# Fitting a nanobody around an arginine of a RepL domain protein

An arginine on a β-strand lay at the centre of this binding site, within reach of all three complementarity-determining regions (CDRs) of the starting nanobody. It belonged to the target, a plasmid replication protein RepL domain-containing protein from Clostridium perfringens.

Target sequence: MDKNIKLSREELHVINRNIKSVQMKFRAISVFEFIKCEIIKNNGILKMTIKDINDLYKDKYYKFSYSVMRRIIDELIKLNLIKVIICENKRAFCLGKYN

Starting nanobody: EVQLVESGGGLVQPGGSLRLSCAASGFTISIYFMSWVRQAPGKGLEWIGRIYDDDYTDYNPSLKSLVTISRDNSKNTLYLQMNSLRAEDTATYYCARERLEVVGSSYQNVEGLDYWGQGTTVTVSS

The two are predicted to dock like this:
């Protein structure tokens, strides 16, 4: 019954300050909390594609189209909340500068 | 060093089909999003489509019925299959690599492409 990872005050501030759409703010918060939890569970490096993320997310929360999920993830990258890296010759995500 | 080399261009009759290849070296193609772009004589660049790292494809709506993008990661090679070719499809066709940090991924444009091949020319003519 434990709550999973919550965003820090700084992370929430970055989203609220830089995303104008209320709908996109809510989506960004929800998706980022999910991805942050998955990154932490995988020792800081998440080797998942956008398809993998969307498939797992829809099982627990909400089914977005691929395009919508990709747009949300692109916003998180643009805000430096997550980063794209290469790990073991694969594309991966890690936490950005607020962690 | 990063290189992209297109091949498979040539002369083809209207209604014909052609498969272009893009051999990549200096990087692993499966890590990057890859695009095809074309330029008809005297015209600007026209983005054709993109293949993502999970093999999802996204196409210019005006070309969607004409083209299919695929790749063979074991050969580090990207492909463009073109069908039902018309004279207006005469162009130089380029493959290009998208920057690893993708910002504004909904854009169907060429601004995110960091390395380009030299192109292969397709001529559709009787």

Residues are numbered sequentially along each chain, not by an antibody scheme. The arginine, R91, met nanobody residues I31 and F33 in CDR1, D53 in CDR2 and L100 in CDR3. Beside it, a target helix presented Y66 and R70 to CDR2.

All structures and binding outcomes described here were computed from models of the complex, not measured. Each mutant was built on the best design so far.

## The residues around R91 and R70

The first mutant combined I31L, L100G and V102I, and was predicted to bind much more weakly than the start. Nanobody I31 had rested against target I86 and N89, and L100 against V84, I86 and R91, each also making a backbone hydrogen bond to R91. V102 had only grazed that arginine. The mutant could not be placed reliably on the target. Lost nonpolar packing was a plausible cause, though no single edit could be blamed.

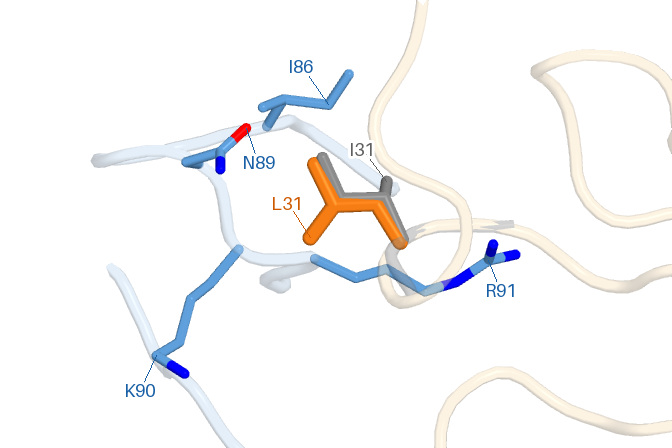
I31L overlaid on the earlier pose near target I86, N89 and R91, with the old side chain gray, the new one orange and target residues blue. Dashes in these pictures mark polar contacts in a single prediction; the text follows the consensus of the predictions, so the two can differ.

F33H, in CDR1, was predicted to improve binding and was carried forward. The phenylalanine had lain against target R70 and R91. Histidine still packed against R91 and hydrogen-bonded to both arginines, while nanobody D53 and D54 gained salt bridges to R70. A smaller ring able to accept a hydrogen bond seemed to suit this positively charged spot.

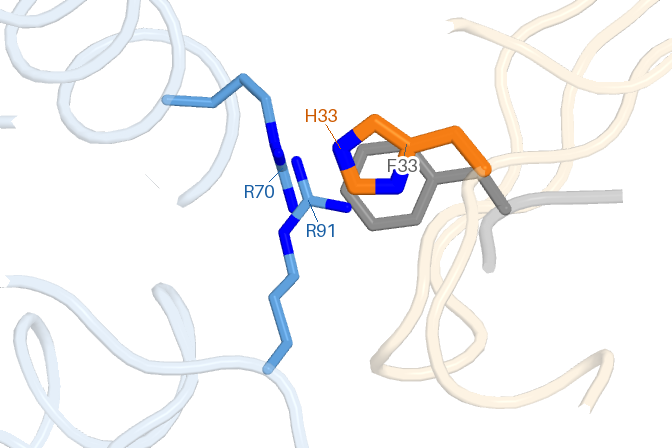
F33H beside target R70 and R91.

With I31G alone, predicted affinity was far lower. Glycine removed the side chain that had covered target I86 and N89, and no dependable binding mode remained. Glycine can still form backbone hydrogen bonds, so the result suggested that the isoleucine's packing, or its restraint on the loop, was needed as well.

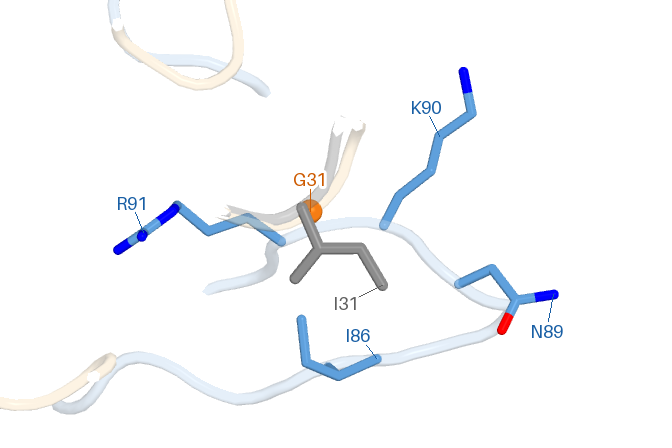
I31G with target I86, N89, K90 and R91.

Y52F and Y107P together were predicted to be beneficial, and both were kept. In CDR2, F52 leaned on target R70 as the tyrosine had, while position 107 in CDR3 made no lasting contact in either form. Elsewhere, nanobody Y56 gained a hydrogen bond to target S67 and V103 gained packing against K78, while T28 lost its bond to N89 and L100 its packing on V84. The loops appeared to have resettled, but the two edits' contributions could not be separated.

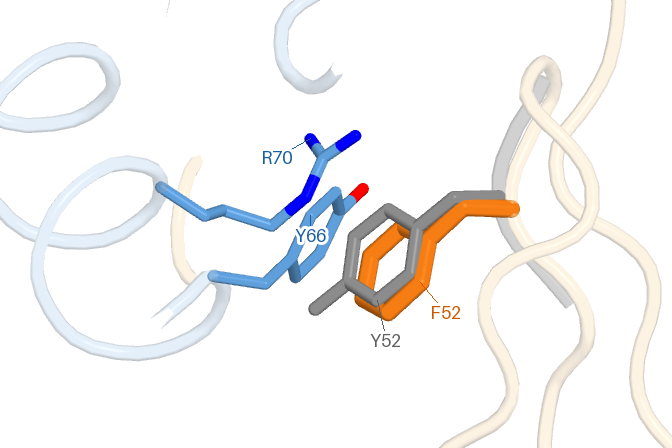
Y52F beside target Y66 and R70.

## The CDR1 edge and the helix facing CDR3

The CDR1 pair T28D and Y32F was predicted to impair binding and was dropped. D28 hydrogen-bonded to target N89, which the threonine had only brushed, and position 32 stayed at the fringe of R91. However, nanobody H33 lost its hydrogen bond to R91. A bond gained at the rim may not have repaid one lost at the centre.

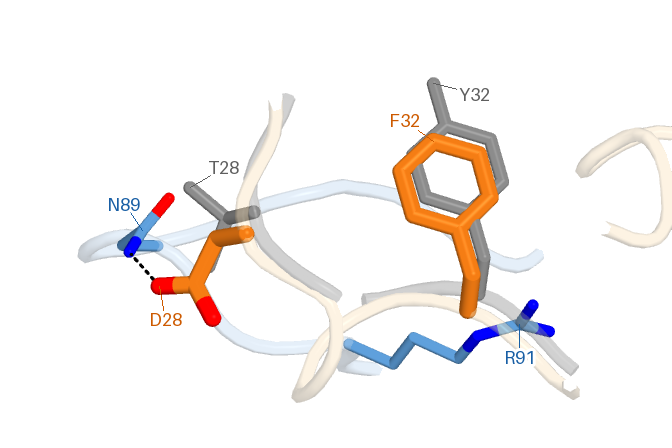
T28D and Y32F near target N89 and R91.

V103W, in CDR3, was predicted to be strongly deleterious. The valine had fitted against D74, I77 and K78 on the target helix. Tryptophan kept D74 and K78 but lost the nonpolar I77, and the bond from nanobody H33 to R91 disappeared again. The large ring probably could not sit where the compact valine had.

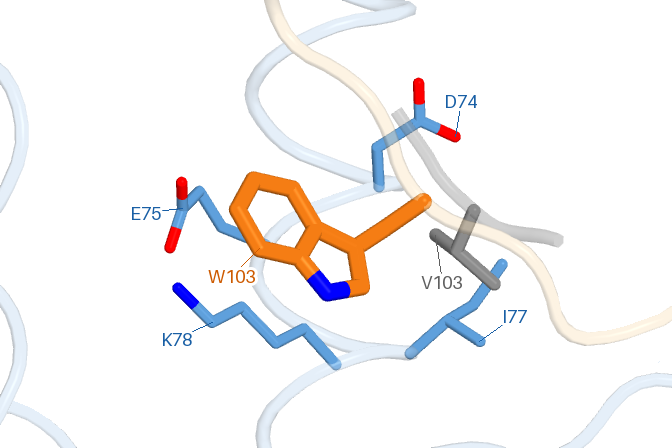
V103W against target D74, E75, I77 and K78.

A mutant carrying S30A, Y32V and V103L had much lower predicted affinity. Nanobody S30 and Y32 had made only glancing contact with target N89 and R91, respectively, whereas V103 had been seated on the helix. The model gave no trustworthy arrangement for this complex, so there were no new contacts to explain the loss.

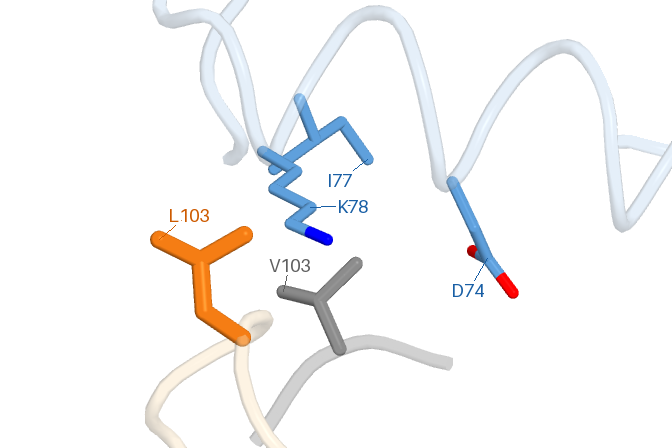
V103L with target D74, I77 and K78.

V102W, G104T and Q108G, all in CDR3, were predicted to be neutral as a set and were not adopted. Positions 102 and 108 had no stable hold on the target before or after, and T104 merely skimmed D74. Nanobody T28 regained its bond to target N89, and L100 packed against V84 and I85, yet these additions brought no net predicted benefit.

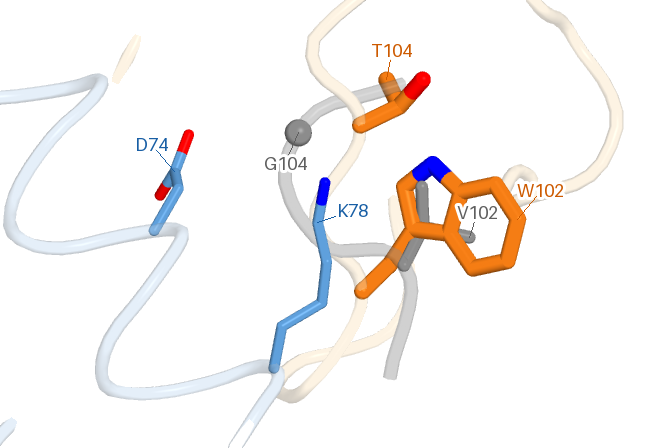
G104T and V102W, shown with target D74 and K78.

The combination of L100F, V103L and G104Y was predicted to bind far more weakly. Its contacts looked generous: F100 covered target V84, I85, I86 and R91, L103 reached I50, R70 and I73 as well as D74 and I77, and Y104 hydrogen-bonded to R71. But nanobody H33 left R91 for a bond to R70, and Y56 lost its bond to S67. The bulkier CDR3 may have made its contacts at the expense of the other loops, a reason to inspect the whole interface after an edit.

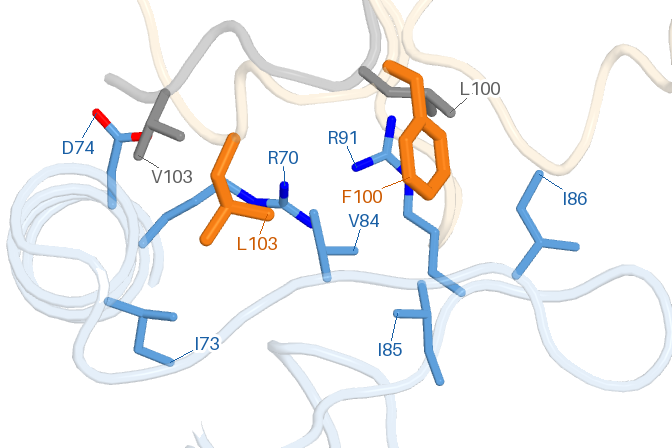
V103L and L100F near target R70, D74, V84, I86 and R91, with the old binder overlaid on the new pose.

## The arginine pair and the CDR3 loop

H33W with G104R was predicted to be very harmful. Tryptophan packed against target R70 and R91 but lacked the histidine's hydrogen bond, and R104 found no steady partner. Although nanobody L100 regained target V84, D53 lost its salt bridge to R70 and Y56 its bond to S67. Crowding by the larger ring was one possible cause.

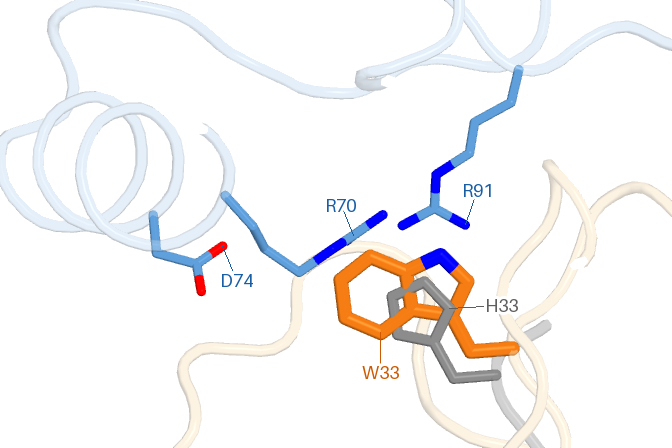
H33W among target R70, D74 and R91.

Predicted affinity was also far lower for D53K with L100H. Nanobody D53 had formed a salt bridge with target R70 and lain against R91, which L100 touched only lightly. No reliable complex emerged. Lysine would have put a positive charge beside two arginines, making repulsion a reasonable inference, though the histidine may have contributed.

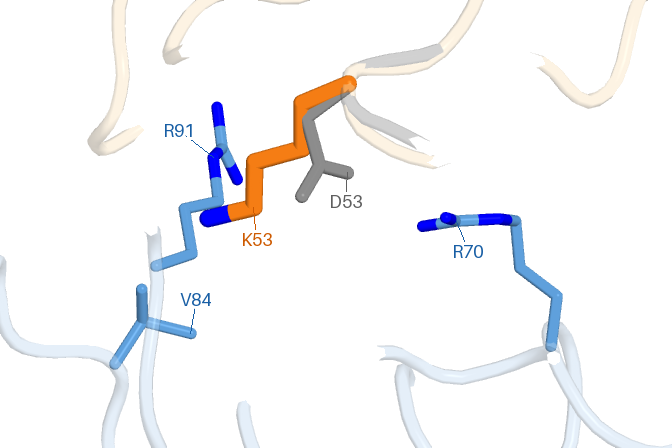
D53K overlaid on the earlier pose, with target R70, V84 and R91.

V102W and G104T returned with E111D, and this mutant was predicted to bind more tightly, becoming the best design so far. None of the three residues contacted the target persistently. Instead, nanobody T28 bonded to target N89, D53 formed a salt bridge with R91 and L100 packed against V84. H33 lost its packing on R91 but kept the hydrogen bond. The effect was presumably indirect, through loop shape. The earlier mutant with V102W and G104T had also carried Q108G, so the comparison did not isolate E111D.

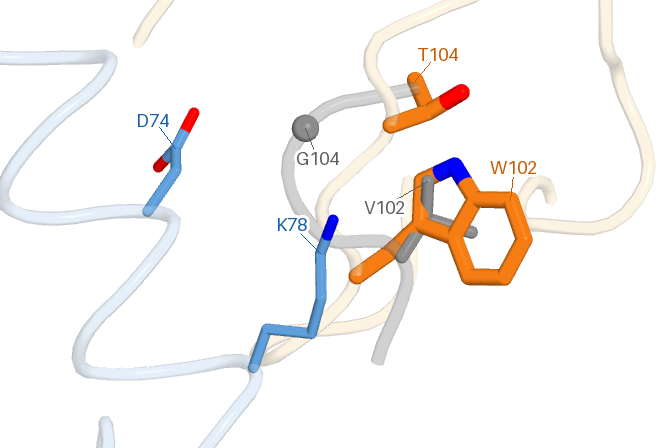
G104T and V102W, with target D74 and K78 drawn.

## CDR1, CDR2 and the target strands

I31G paired with Y56R was predicted to impair binding severely. By now nanobody I31 had been packing against target I86, N89 and K90, while Y56 lay on Y66 and bonded to S67. The mutant had no convincing placement. I31G had done similar damage alone in an earlier design, so little could be learned about Y56R.

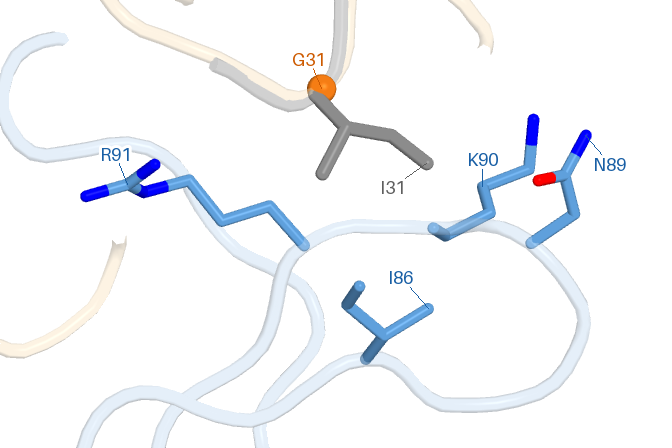
I31G overlaid on the earlier pose beside target I86, N89, K90 and R91.

The single CDR1 edit I29F gave a much lower predicted affinity. Neither side chain engaged the target steadily, yet nanobody T28 lost its hydrogen bond to target N89 and H33 its bond to R91, both packing there instead. D54 also lost its packing against K51. Position 29 often points inward to support CDR1, so the larger ring may have distorted the loop.

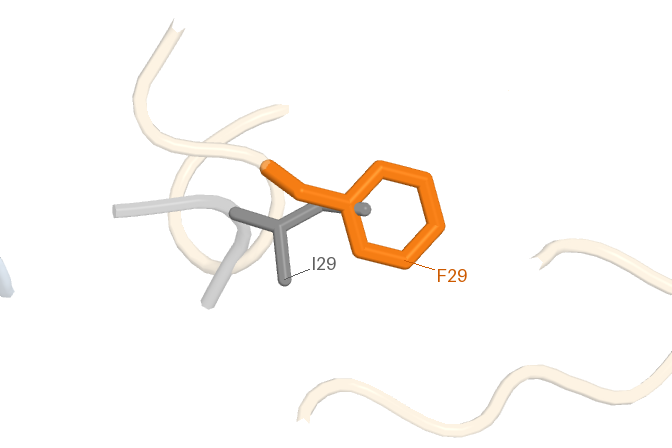
I29F, with no target residue close enough to be drawn.

Together, I31V, F52K and V103Q were predicted to be highly deleterious. The old side chains had held three separate patches of the target, around I86, R70 and I77. The nanobody was modelled in a different orientation, in which none of the replacements kept a stable contact. Changing three nonpolar supports at once probably left too little to hold the original fit.

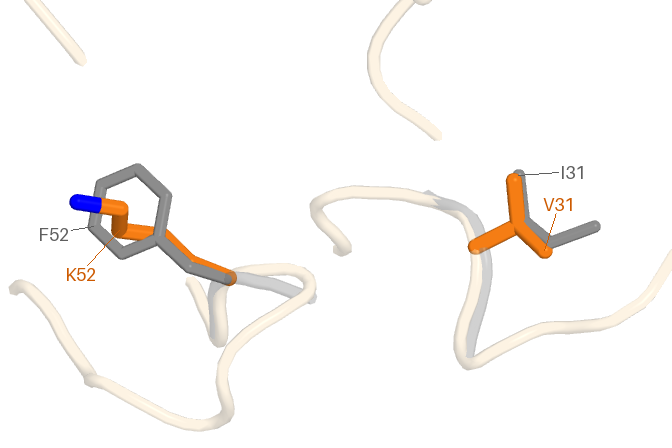
I31V and F52K, with the old binder overlaid on the new pose and no target residue near enough to be drawn.

The mutant with H33D, F52Y and E101I was predicted to bind much more weakly. Nanobody H33 had bonded to target R91, F52 had rested on R70 and E101 on V84. An aspartate near two arginines might look attractive, but this complex could not be modelled with confidence. Tyrosine at 52 had been compatible with the starting pose, so suspicion fell more on the other two edits.

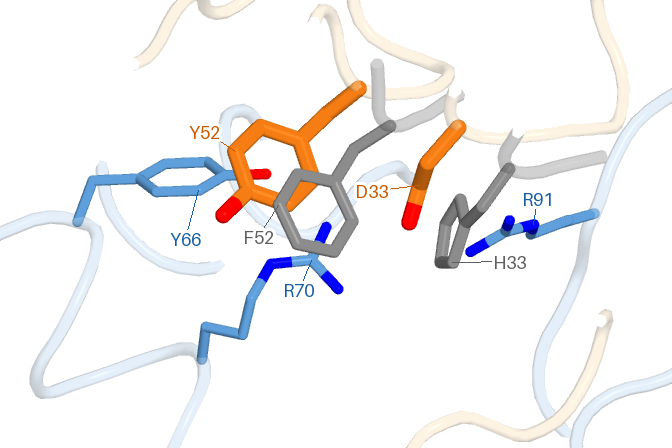
F52Y and H33D with target Y66, R70 and R91.

In CDR2, D54G plus Y56R was predicted to be very harmful. D54 had nestled against target T49, K51 and Y66, hydrogen-bonded to Y66 and the K51 backbone, and paired with the charge of R70. Nanobody Y56 had added contacts with Y66 and S67. The mutant's position on the target was uncertain, plausibly because it dismantled this network and brought positive charge to an already basic patch.

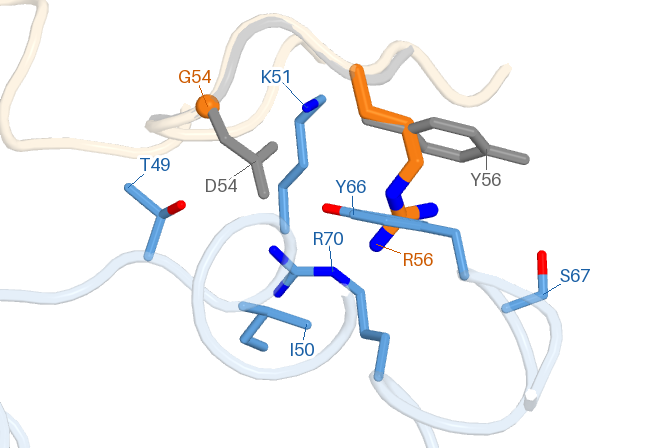
D54G and Y56R overlaid on the earlier pose near target T49, K51, Y66, S67 and R70.

L100V with E101I lowered predicted affinity sharply. V100 retained target V84 and the backbone hydrogen bond to R91 but no longer reached I85 or I86. I101 lost the glutamate's contact with V84, and nanobody Y56 lost its bond to S67. Thinner coverage of the target strand was a likely explanation, with either edit possibly responsible.

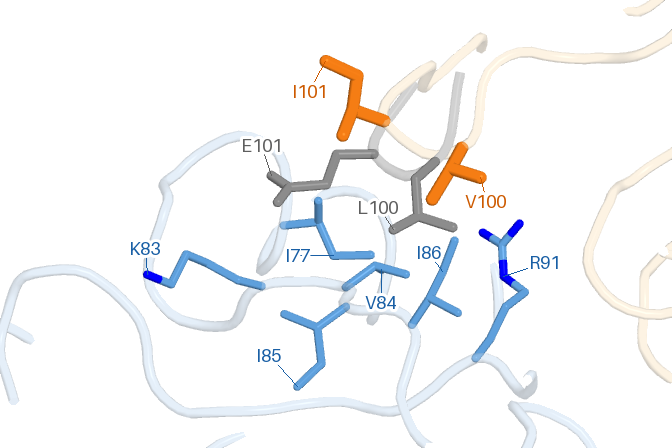
L100V and E101I beside target V84, I85, I86 and R91.

## The whole interface

The best design overall carried F33H, Y52F, V102W, G104T, Y107P and E111D. Its interface was modelled with confidence, and its predicted affinity was far higher than that of the start.

Final nanobody: EVQLVESGGGLVQPGGSLRLSCAASGFTISIYHMSWVRQAPGKGLEWIGRIFDDDYTDYNPSLKSLVTISRDNSKNTLYLQMNSLRAEDTATYYCARERLEWVTSSPQNVDGLDYWGQGTTVTVSS

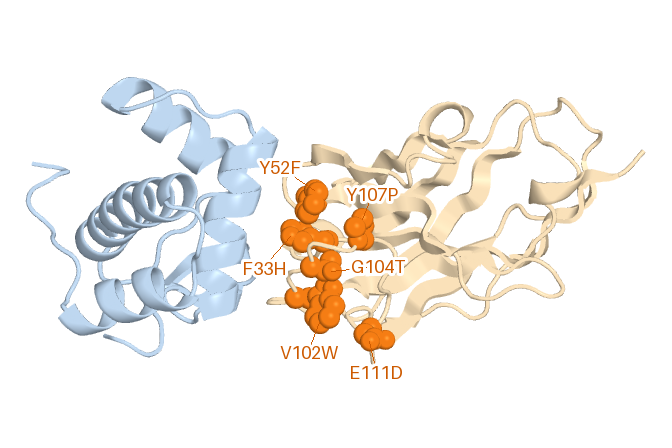
The final complex, with the target pale blue, the nanobody pale orange and the side chains that differ from the start as orange spheres.

The predictions favored a binder that met target R91 and R70 with polar and acidic partners: a hydrogen-bonding histidine at 33 and aspartates at 53 and 54. Aromatic rings flanked these, F52 on target R70 and Y56 on Y66 and S67. Aliphatic side chains of the original size were preferred around them, with I31 against target I86, N89 and K90, L100 along V84 to I86, and V103 on the helix at I77. Nanobody T28 and E101 completed the rim. Single edits supported the choices at 29, 31, 33 and 103, while the others rested on contacts and combined edits.

The predictions disfavored glycine at 31 and large rings at 29 or 103, along with combinations that put positive charge into CDR2 or replaced L100. Extra contacts were not enough to raise predicted affinity. The favored designs kept the hydrogen bond from H33 to target R91, with all three loops seated around it.